# Mutating a nanobody against a Verrucomicrobiota plasmid stabilization protein

The target was a plasmid stabilization protein from Verrucomicrobiota.

Target sequence: MKPHGFHREALEEYARAAEDYAKISPELGGRFYDEIERLIGDVCRAPVLYRRICGPVRRHFSTVFPFAILYEDRPDHVRIVAVMPMHRDPDYWSRRTA

Starting nanobody, numbered sequentially along the chain: QLQLVESGGGLVQAGGSLRLSCTASGRNSSQGWFRQGPGKEREFVALIWMIGGITYYADSVKGRFTISRDNAKNTLYLQMNSLKSEDTAVYYCAANLRNSFTFSEVKYWGKGTRVTVSS

Computed backbone of the complex, before any changes:
């Protein structure tokens, strides 16, 4: 299983979304964290399985929360570039890539 | 295999403060505190997630208690201020390998530390 890392802003998005769900209930906050970790696990097991959406960046959707993770398959790790809500501008993360 | 060792319980007067500590022997995804008052069921107090350090509190302690972590020491803290007689309980450190943190899903429990709040 390939290791992973986060762009700083991706980690901030992740924590903020989890906090917003936790304000509804701690169960929902915890479930959101677990779902995002599941998506990260999926892309780390099969980094090239999911379709590119822009350059080297690929997208993997959640079916449980209205979110996707955006990532790059780098030689030594998977880099998470966004934890993206479904209604955001699809390009808002574009400055996070090399 | 994750072990939790609590400390910091004791006797304190109403309005006073106390700080509980819990040292974990390994990594986990979420940690928190539960408590069990005399003749009551064990109830949720506070929770912290490892990613982002986000916290959540039971309504009964919100604004008075603060949960925090020292990641270098793998130690969980509960700062309890403005203590009331209804805060008298055995306080349990709890941890889970997952971020879901319901009573039925908690996998690791400490032995508990007694907090007694006198008037």
């Amino acid at each position: 299983m390939k290791p992973h890392g986060f762009h700083r802003e991706a980690l901030e998005e992740y924590a903020r979304a989890a906090e917003d769900y936790a304000k509804i209930s701690p169960e929902l906050g915890g479930r959101f964290y677990d779902e995002i970790e599941r998506l990260i696990g999926d892309v780390c097991r099969a980094p090239v399985l999911y379709r590119r959406i822009c350059g080297p960046v690929r997208r993997h959707f959640s079916t449980v929360f209205p979110f996707a993770i955006l990532y790059e398959d780098r030689p030594d790790h998977v880099r998470i570039v966004a934890v993206m809500p479904m209604h955001r501008d699809p390009d808002y993360w574009s400055r996070r890539t090399a | 295999q994750l072990q939790l060792v609590e400390s910091g319980g004791g006797l304190v007067q109403a309005g006073g403060s106390l700080r509980l500590s819990c040292t974990a022997s390994g990594r986990n995804s979420s940690q928190g505190w539960f408590r069990q008052g005399p003749g009551k069921e064990r109830e949720f107090v506070a929770l912290i997630w490892m990613i982002g350090g986000i916290t959540y509190y039971a309504d009964s302690v919100k604004g008075r208690f603060t949960i925090s972590r020292d990641n270098a020491k793998n130690t969980l803290y509960l700062q309890m201020n403005s203590l009331k007689s209804e805060d008298t309980a055995v306080y349990y450190c709890a941890a889970n390998l997952r971020n879901s943190f319901t009573f039925s899903e908690v996998k690791y429990w400490g032995k508990g530390t007694r907090v007694t709040v006198s008037s």

All structures and binding effects here were predicted by computation, not measured at the bench.

## Round 1: S100->N

Our calculations indicated that S100->N disfavored complex formation relative to the starting design, which remained the current lead. Binder S100 had hydrogen-bonded to target D34 through side chain and backbone, whereas the mutant had no reliable binding geometry. Asparagine's longer amide may fit poorly where a compact hydroxyl sat.

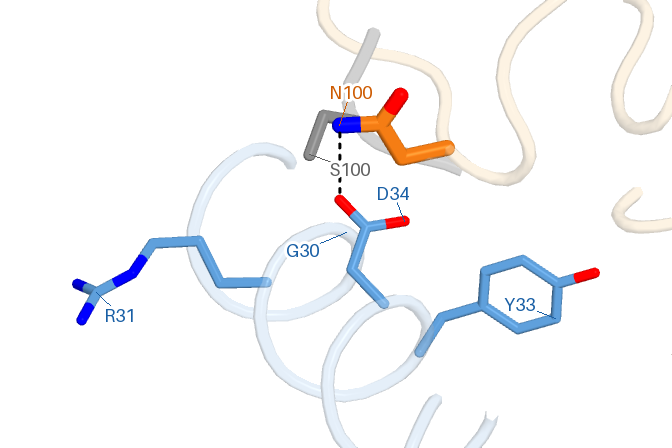
S100->N near target G30, R31, Y33 and D34, with the old side chain gray, the new one orange and target residues blue. In every panel, a dashed line is a polar contact in that particular model; a bond that most other predictions lack is treated as absent in the text.

## Round 2: I51->L + I54->G + L97->G + N99->F

The thing to know about this set was that it weakened the predicted interaction. Binder I51 had packed against target Y14 and Y33, I54 had covered target A15 and E19, and N99 had hydrogen-bonded to target D34. Binder L97 had no stable contact. Glycine removes packing surface and phenylalanine lacks a polar amide, but without a convincing model, blame could not be assigned.

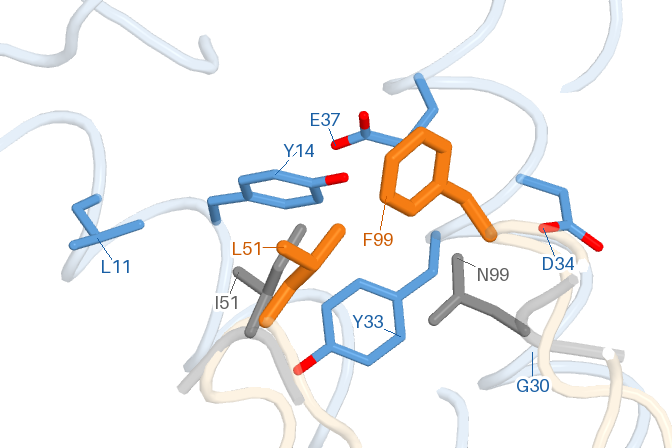
N99->F and I51->L overlaid on the earlier pose, near target Y14, Y33 and D34.

## Round 3: W49->L + I51->V + N99->K + S100->Y

Bottom line on this combination: poorer predicted binding. Binder W49 had lain across target A22, P26, G29, G30 and Y33, where the glycines leave room for a broad ring. Leucine probably covered less of it, while the mutations at 99 and 100 replaced hydrogen-bond partners of target D34. The variant could not be placed reliably.

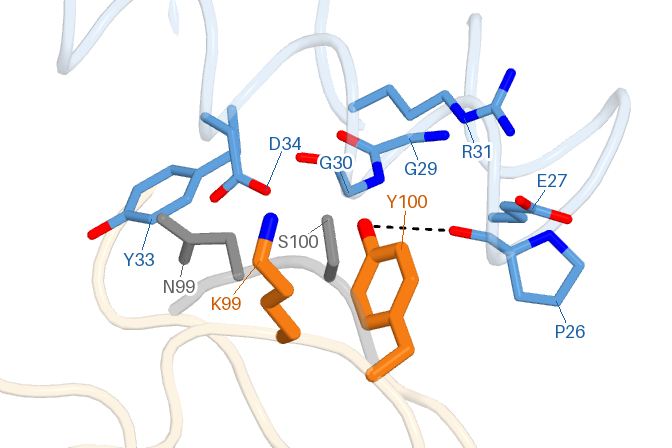
S100->Y and N99->K near target E27, G30, Y33 and D34.

## Round 4: I51->L + G52->S + N99->S + S100->P

The computed effect of these mutations on binding was unfavorable. Binder G52 had only grazed target A15 and Y33, while N99 and S100 had engaged target D34. Serine reaches less far than asparagine, and proline has no backbone NH, so that polar patch may have suffered. No dependable complex emerged to check this.

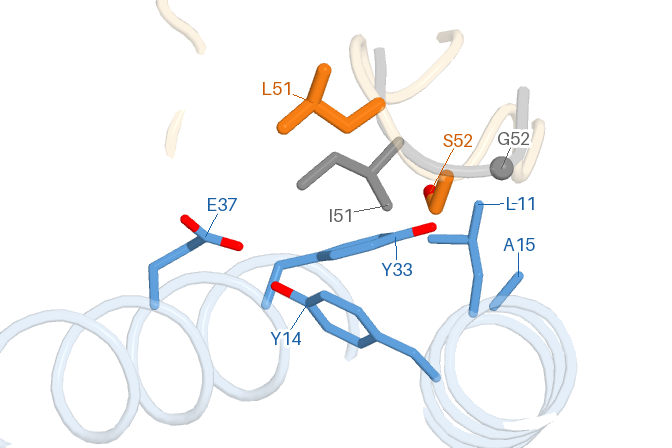
I51->L and G52->S overlaid on the earlier pose, near target Y14, A15 and Y33.

## Round 5: W49->I + I51->M

With W49->I + I51->M, the nanobody was expected to bind less strongly. Both original residues had rested against target Y33, and the mutant's placement was uncertain. Since both replacements are hydrophobic, side-chain shape probably mattered too.

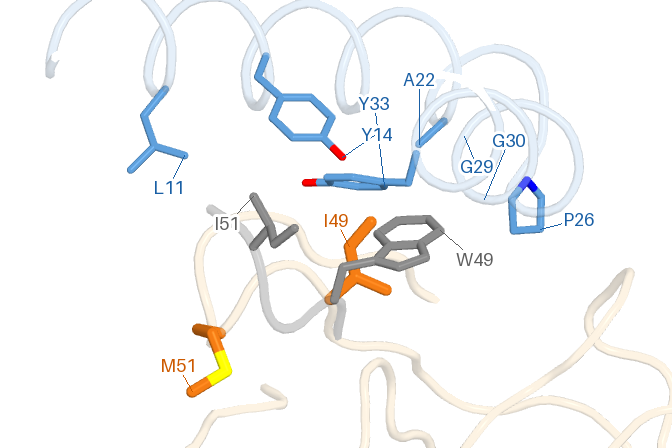
W49->I and I51->M overlaid on the earlier pose, near target Y14, P26 and Y33.

## Round 6: I51->V + I54->T + Y56->G + R98->Q

Our calculations indicated that this set disfavored complex formation. Binder Y56 had leaned on target A22 and P26, and R98 had formed a salt bridge with target D34. Losing the ring or the charge could have hurt, as could altered packing at 51 and 54, but the modelled complex was too uncertain to say.

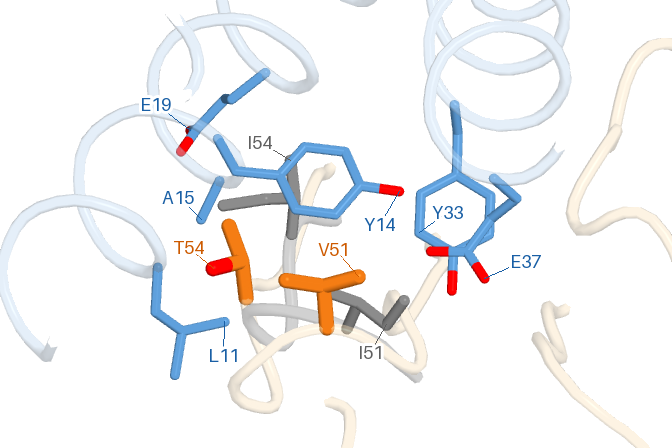
I51->V and I54->T near target Y14, A15, E19 and Y33.

## Round 7: I51->V + T55->H

The thing to know about I51->V + T55->H was that it strengthened the predicted interaction, making this variant the current lead. Valine, beta-branched like isoleucine, kept the packing on target Y14 and Y33 and the backbone hydrogen bond to Y33. Binder position 55 had no consistent contact before or after, so the contacts did not explain the gain.

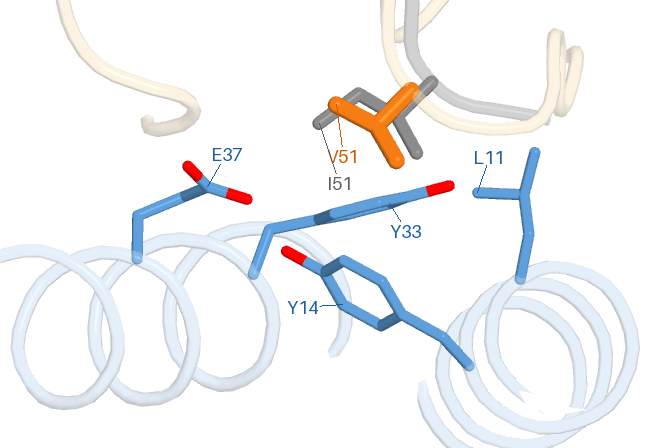
I51->V near target L11, Y14, Y33 and E37.

## Round 8: V51->L + I54->G

Bottom line on V51->L + I54->G: poorer predicted binding than the current lead. Binder L51 packed against target F6, L11 and Y14, retaining only its backbone hydrogen bond with target Y33. Binder G54 traded packing on target A15 and E19 for a backbone hydrogen bond to that same tyrosine.

Elsewhere, binder H55 gained hydrogen bonding to target E19 and N99 to target E37, while S100 lost its bonds to target D34. The new contacts apparently did not repay the losses.

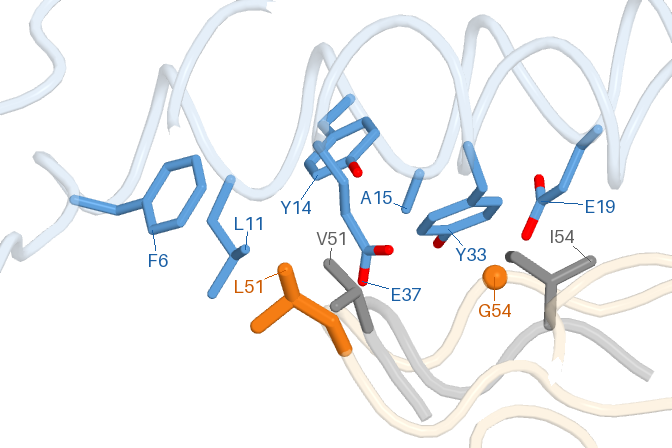
V51->L and I54->G near target F6, L11, Y14, E19 and Y33.

## Round 9: V51->L + N99->F

The computed effect of V51->L + N99->F on binding was strongly unfavorable. Binder N99 had nestled against target G30, Y33 and D34 while hydrogen-bonding to the aspartate. A phenyl ring is bulkier and cannot replace the amide's bonding, which may explain why no credible complex appeared, although L51 could have contributed.

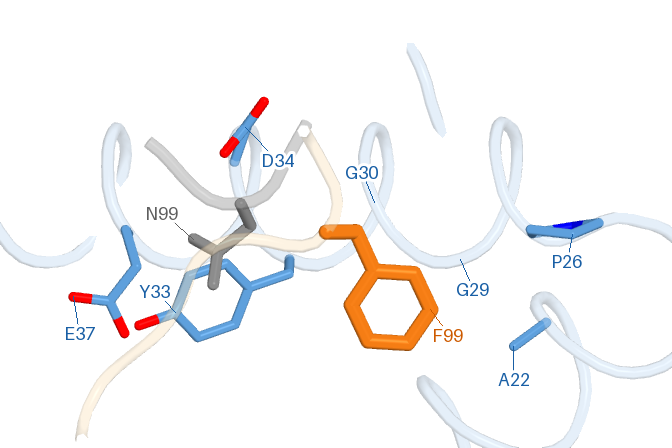
N99->F near target G30, Y33, D34 and E37.

## Round 10: R98->M

With R98->M alone, the nanobody was expected to bind far less strongly. Arginine had supplied the salt bridge to target D34, and the mutant had no well-defined docking position. Methionine is long and flexible but neutral, which pointed to the charged group as the important part.

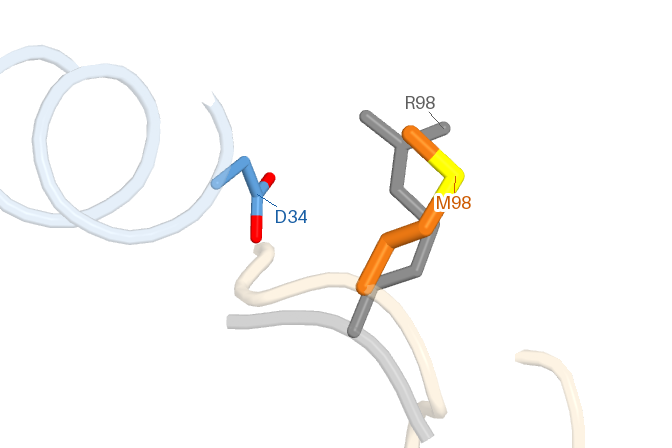
R98->M beside target D34.

## Round 11: N99->H + S100->G

Our calculations indicated that N99->H + S100->G heavily disfavored complex formation. Both original residues had hydrogen-bonded to target D34, and their replacements could not be positioned with confidence. Histidine presents its polar atoms differently, and glycine drops the hydroxyl and may loosen the loop. Either could have been responsible.

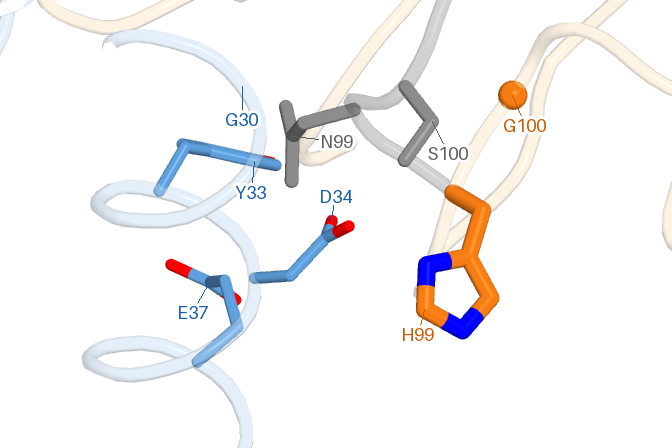
N99->H and S100->G near target G30, Y33, D34 and E37.

## Round 12: S100->T

The thing to know about S100->T was that it strengthened the predicted interaction, so it joined V51 and H55 in the current lead. Yet threonine only brushed target G30, R31 and D34, without serine's hydrogen bonds. The contacts did not account for the improvement, though it suggested those bonds were dispensable.

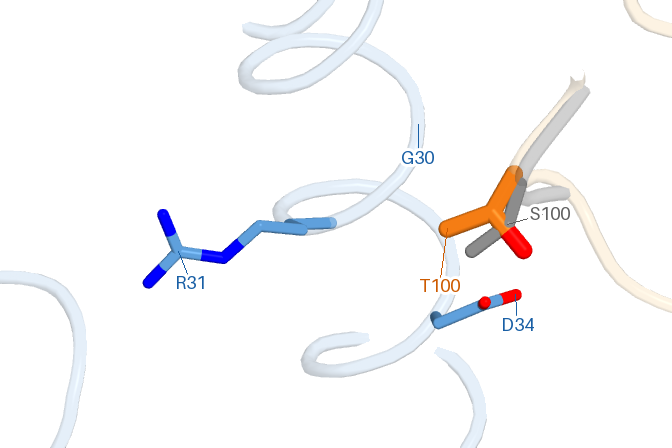
S100->T near target G30, R31 and D34.

## Round 13: I54->R

Bottom line on I54->R: much poorer predicted binding. Arginine still packed against target A15 and formed a salt bridge with target E19, but it also approached the positive charge of target R16. Binder Y56 and T100 gained packing on target A22 and G30, respectively. Repulsion, or the loss of isoleucine's compact nonpolar fit, plausibly outweighed these additions.

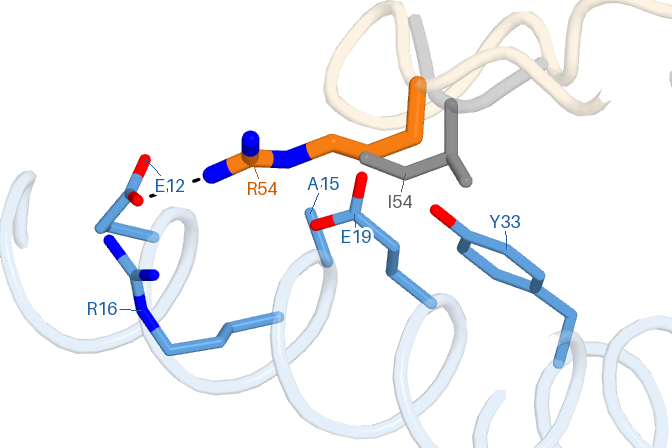
I54->R near target E12, A15, R16 and E19.

## Round 14: N28->P + V51->I + H55->T + E105->T

The computed effect of this combination on binding was favorable, and it became the current lead, undoing round 7 while keeping T100. Binder I51 retained valine's contacts and also reached target E37, and T100 gained a backbone hydrogen bond to target D34. Binder positions 28, 55 and 105 had no persistent target contact before or after. Fuller packing may have helped, but no mutation could be credited individually.

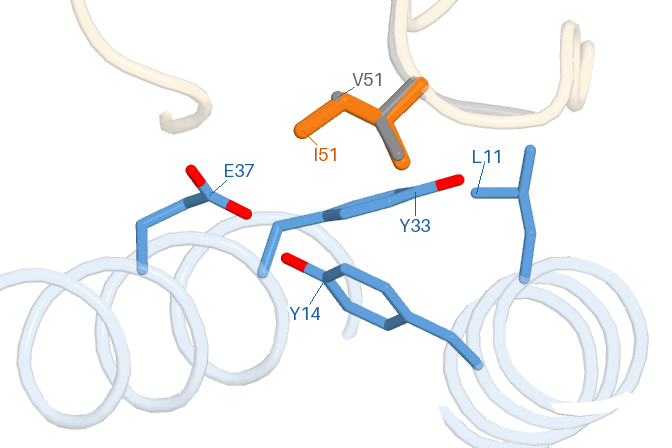
V51->I near target L11, Y14, Y33 and E37.

## Round 15: W49->F + R98->H

With W49->F + R98->H, the nanobody was expected to bind far less strongly than the current lead. Phenylalanine offers a smaller ring to the patch around target G29 and G30, and histidine, shorter and mostly neutral, is a poor salt-bridge partner for target D34. Either might explain the lack of a trustworthy pose.

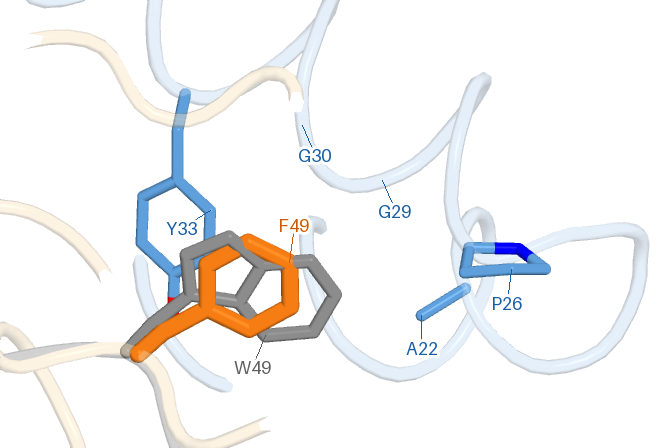
W49->F near target A22, P26, G29, G30 and Y33.

## Round 16: G52->E + N99->I

Our calculations indicated that G52->E + N99->I sharply disfavored complex formation. Binder G52 had just skimmed target A15, so glutamate may have added unwelcome bulk and charge. Isoleucine removed the amide that bonded to target D34. The binding geometry remained unresolved.

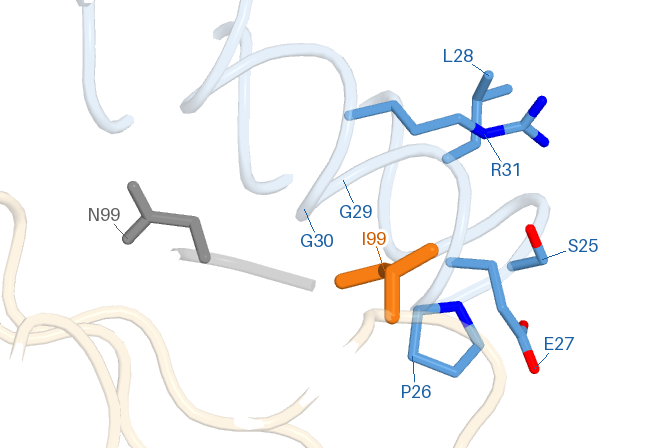
N99->I overlaid on the earlier pose, near target P26, E27, G30 and R31.

## Round 17: N99->W

The thing to know about N99->W was that it greatly weakened the predicted interaction. Asparagine's fit against target G30, Y33 and D34 gave way to no reliable arrangement. Made alone, this mutation supported the inference that position 99 needed a small, hydrogen-bonding amide.

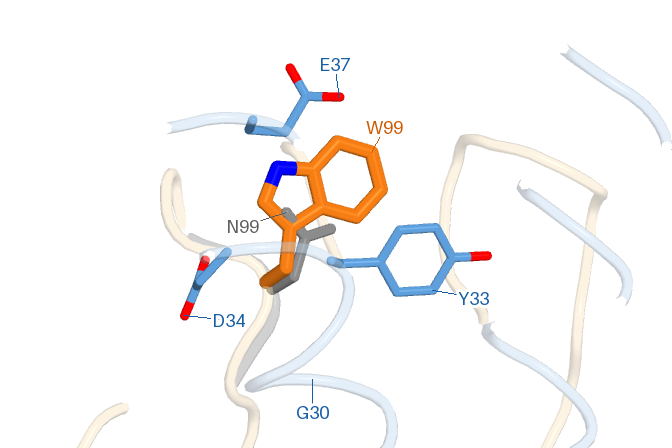
N99->W near target G30, Y33, D34 and E37.

## Round 18: W49->Y + I54->N + N99->F + T102->L

The computed effect of this set on binding was severely unfavorable. Binder T102 had rested against target E27, a charged neighbor that leucine may suit less well. The set also shrank the ring at 49, made 54 polar and removed the amide at 99. No dependable pose emerged, and the causes could not be separated.

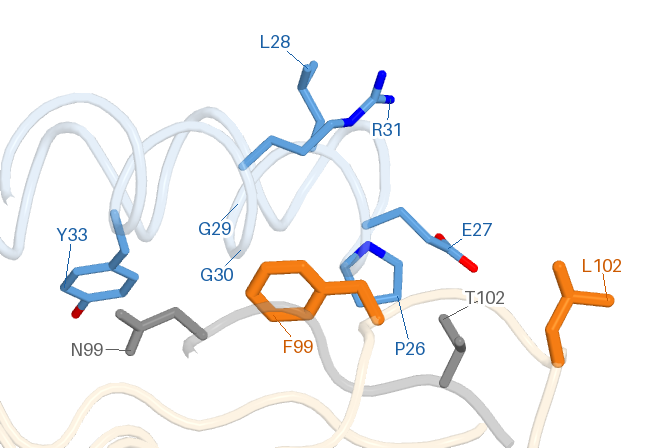
N99->F and T102->L overlaid on the earlier pose, near target E27, G30 and Y33.

## The final design and what the predictions favored

The best design came from round 14. It differed from the start by N28->P + S100->T + E105->T and was predicted to bind far better, with a confidently modelled interface.

Final sequence: QLQLVESGGGLVQAGGSLRLSCTASGRPSSQGWFRQGPGKEREFVALIWMIGGITYYADSVKGRFTISRDNAKNTLYLQMNSLKSEDTAVYYCAANLRNTFTFSTVKYWGKGTRVTVSS

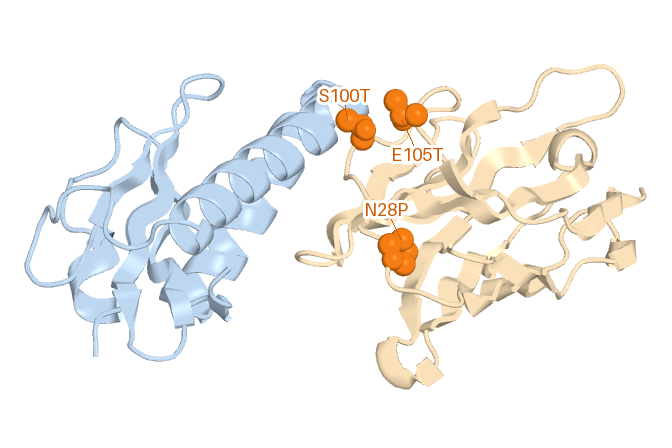
The final complex, with the target pale blue, the binder pale orange and side chains differing from the start as orange spheres.

The predictions favored close packing along the target's helices: a broad aromatic W49 over target A22, P26, G29, G30 and Y33, a beta-branched hydrophobe at 51 against target Y14 and Y33, and nonpolar I54 on target A15 and E19. Binder Y56 and T102 added packing on target P26 and E27, respectively, though neither was tested alone.

Around target D34, they favored positively charged R98, the small amide of N99 and a compact hydroxyl residue at 100, preferably threonine.

The clearest things to avoid were losing the charge at 98, a bulky ring at 99, asparagine at 100, and arginine at 54 beside target R16. Smaller residues at 49 and leucine at 51 also fared poorly, but only ever appeared alongside other mutations.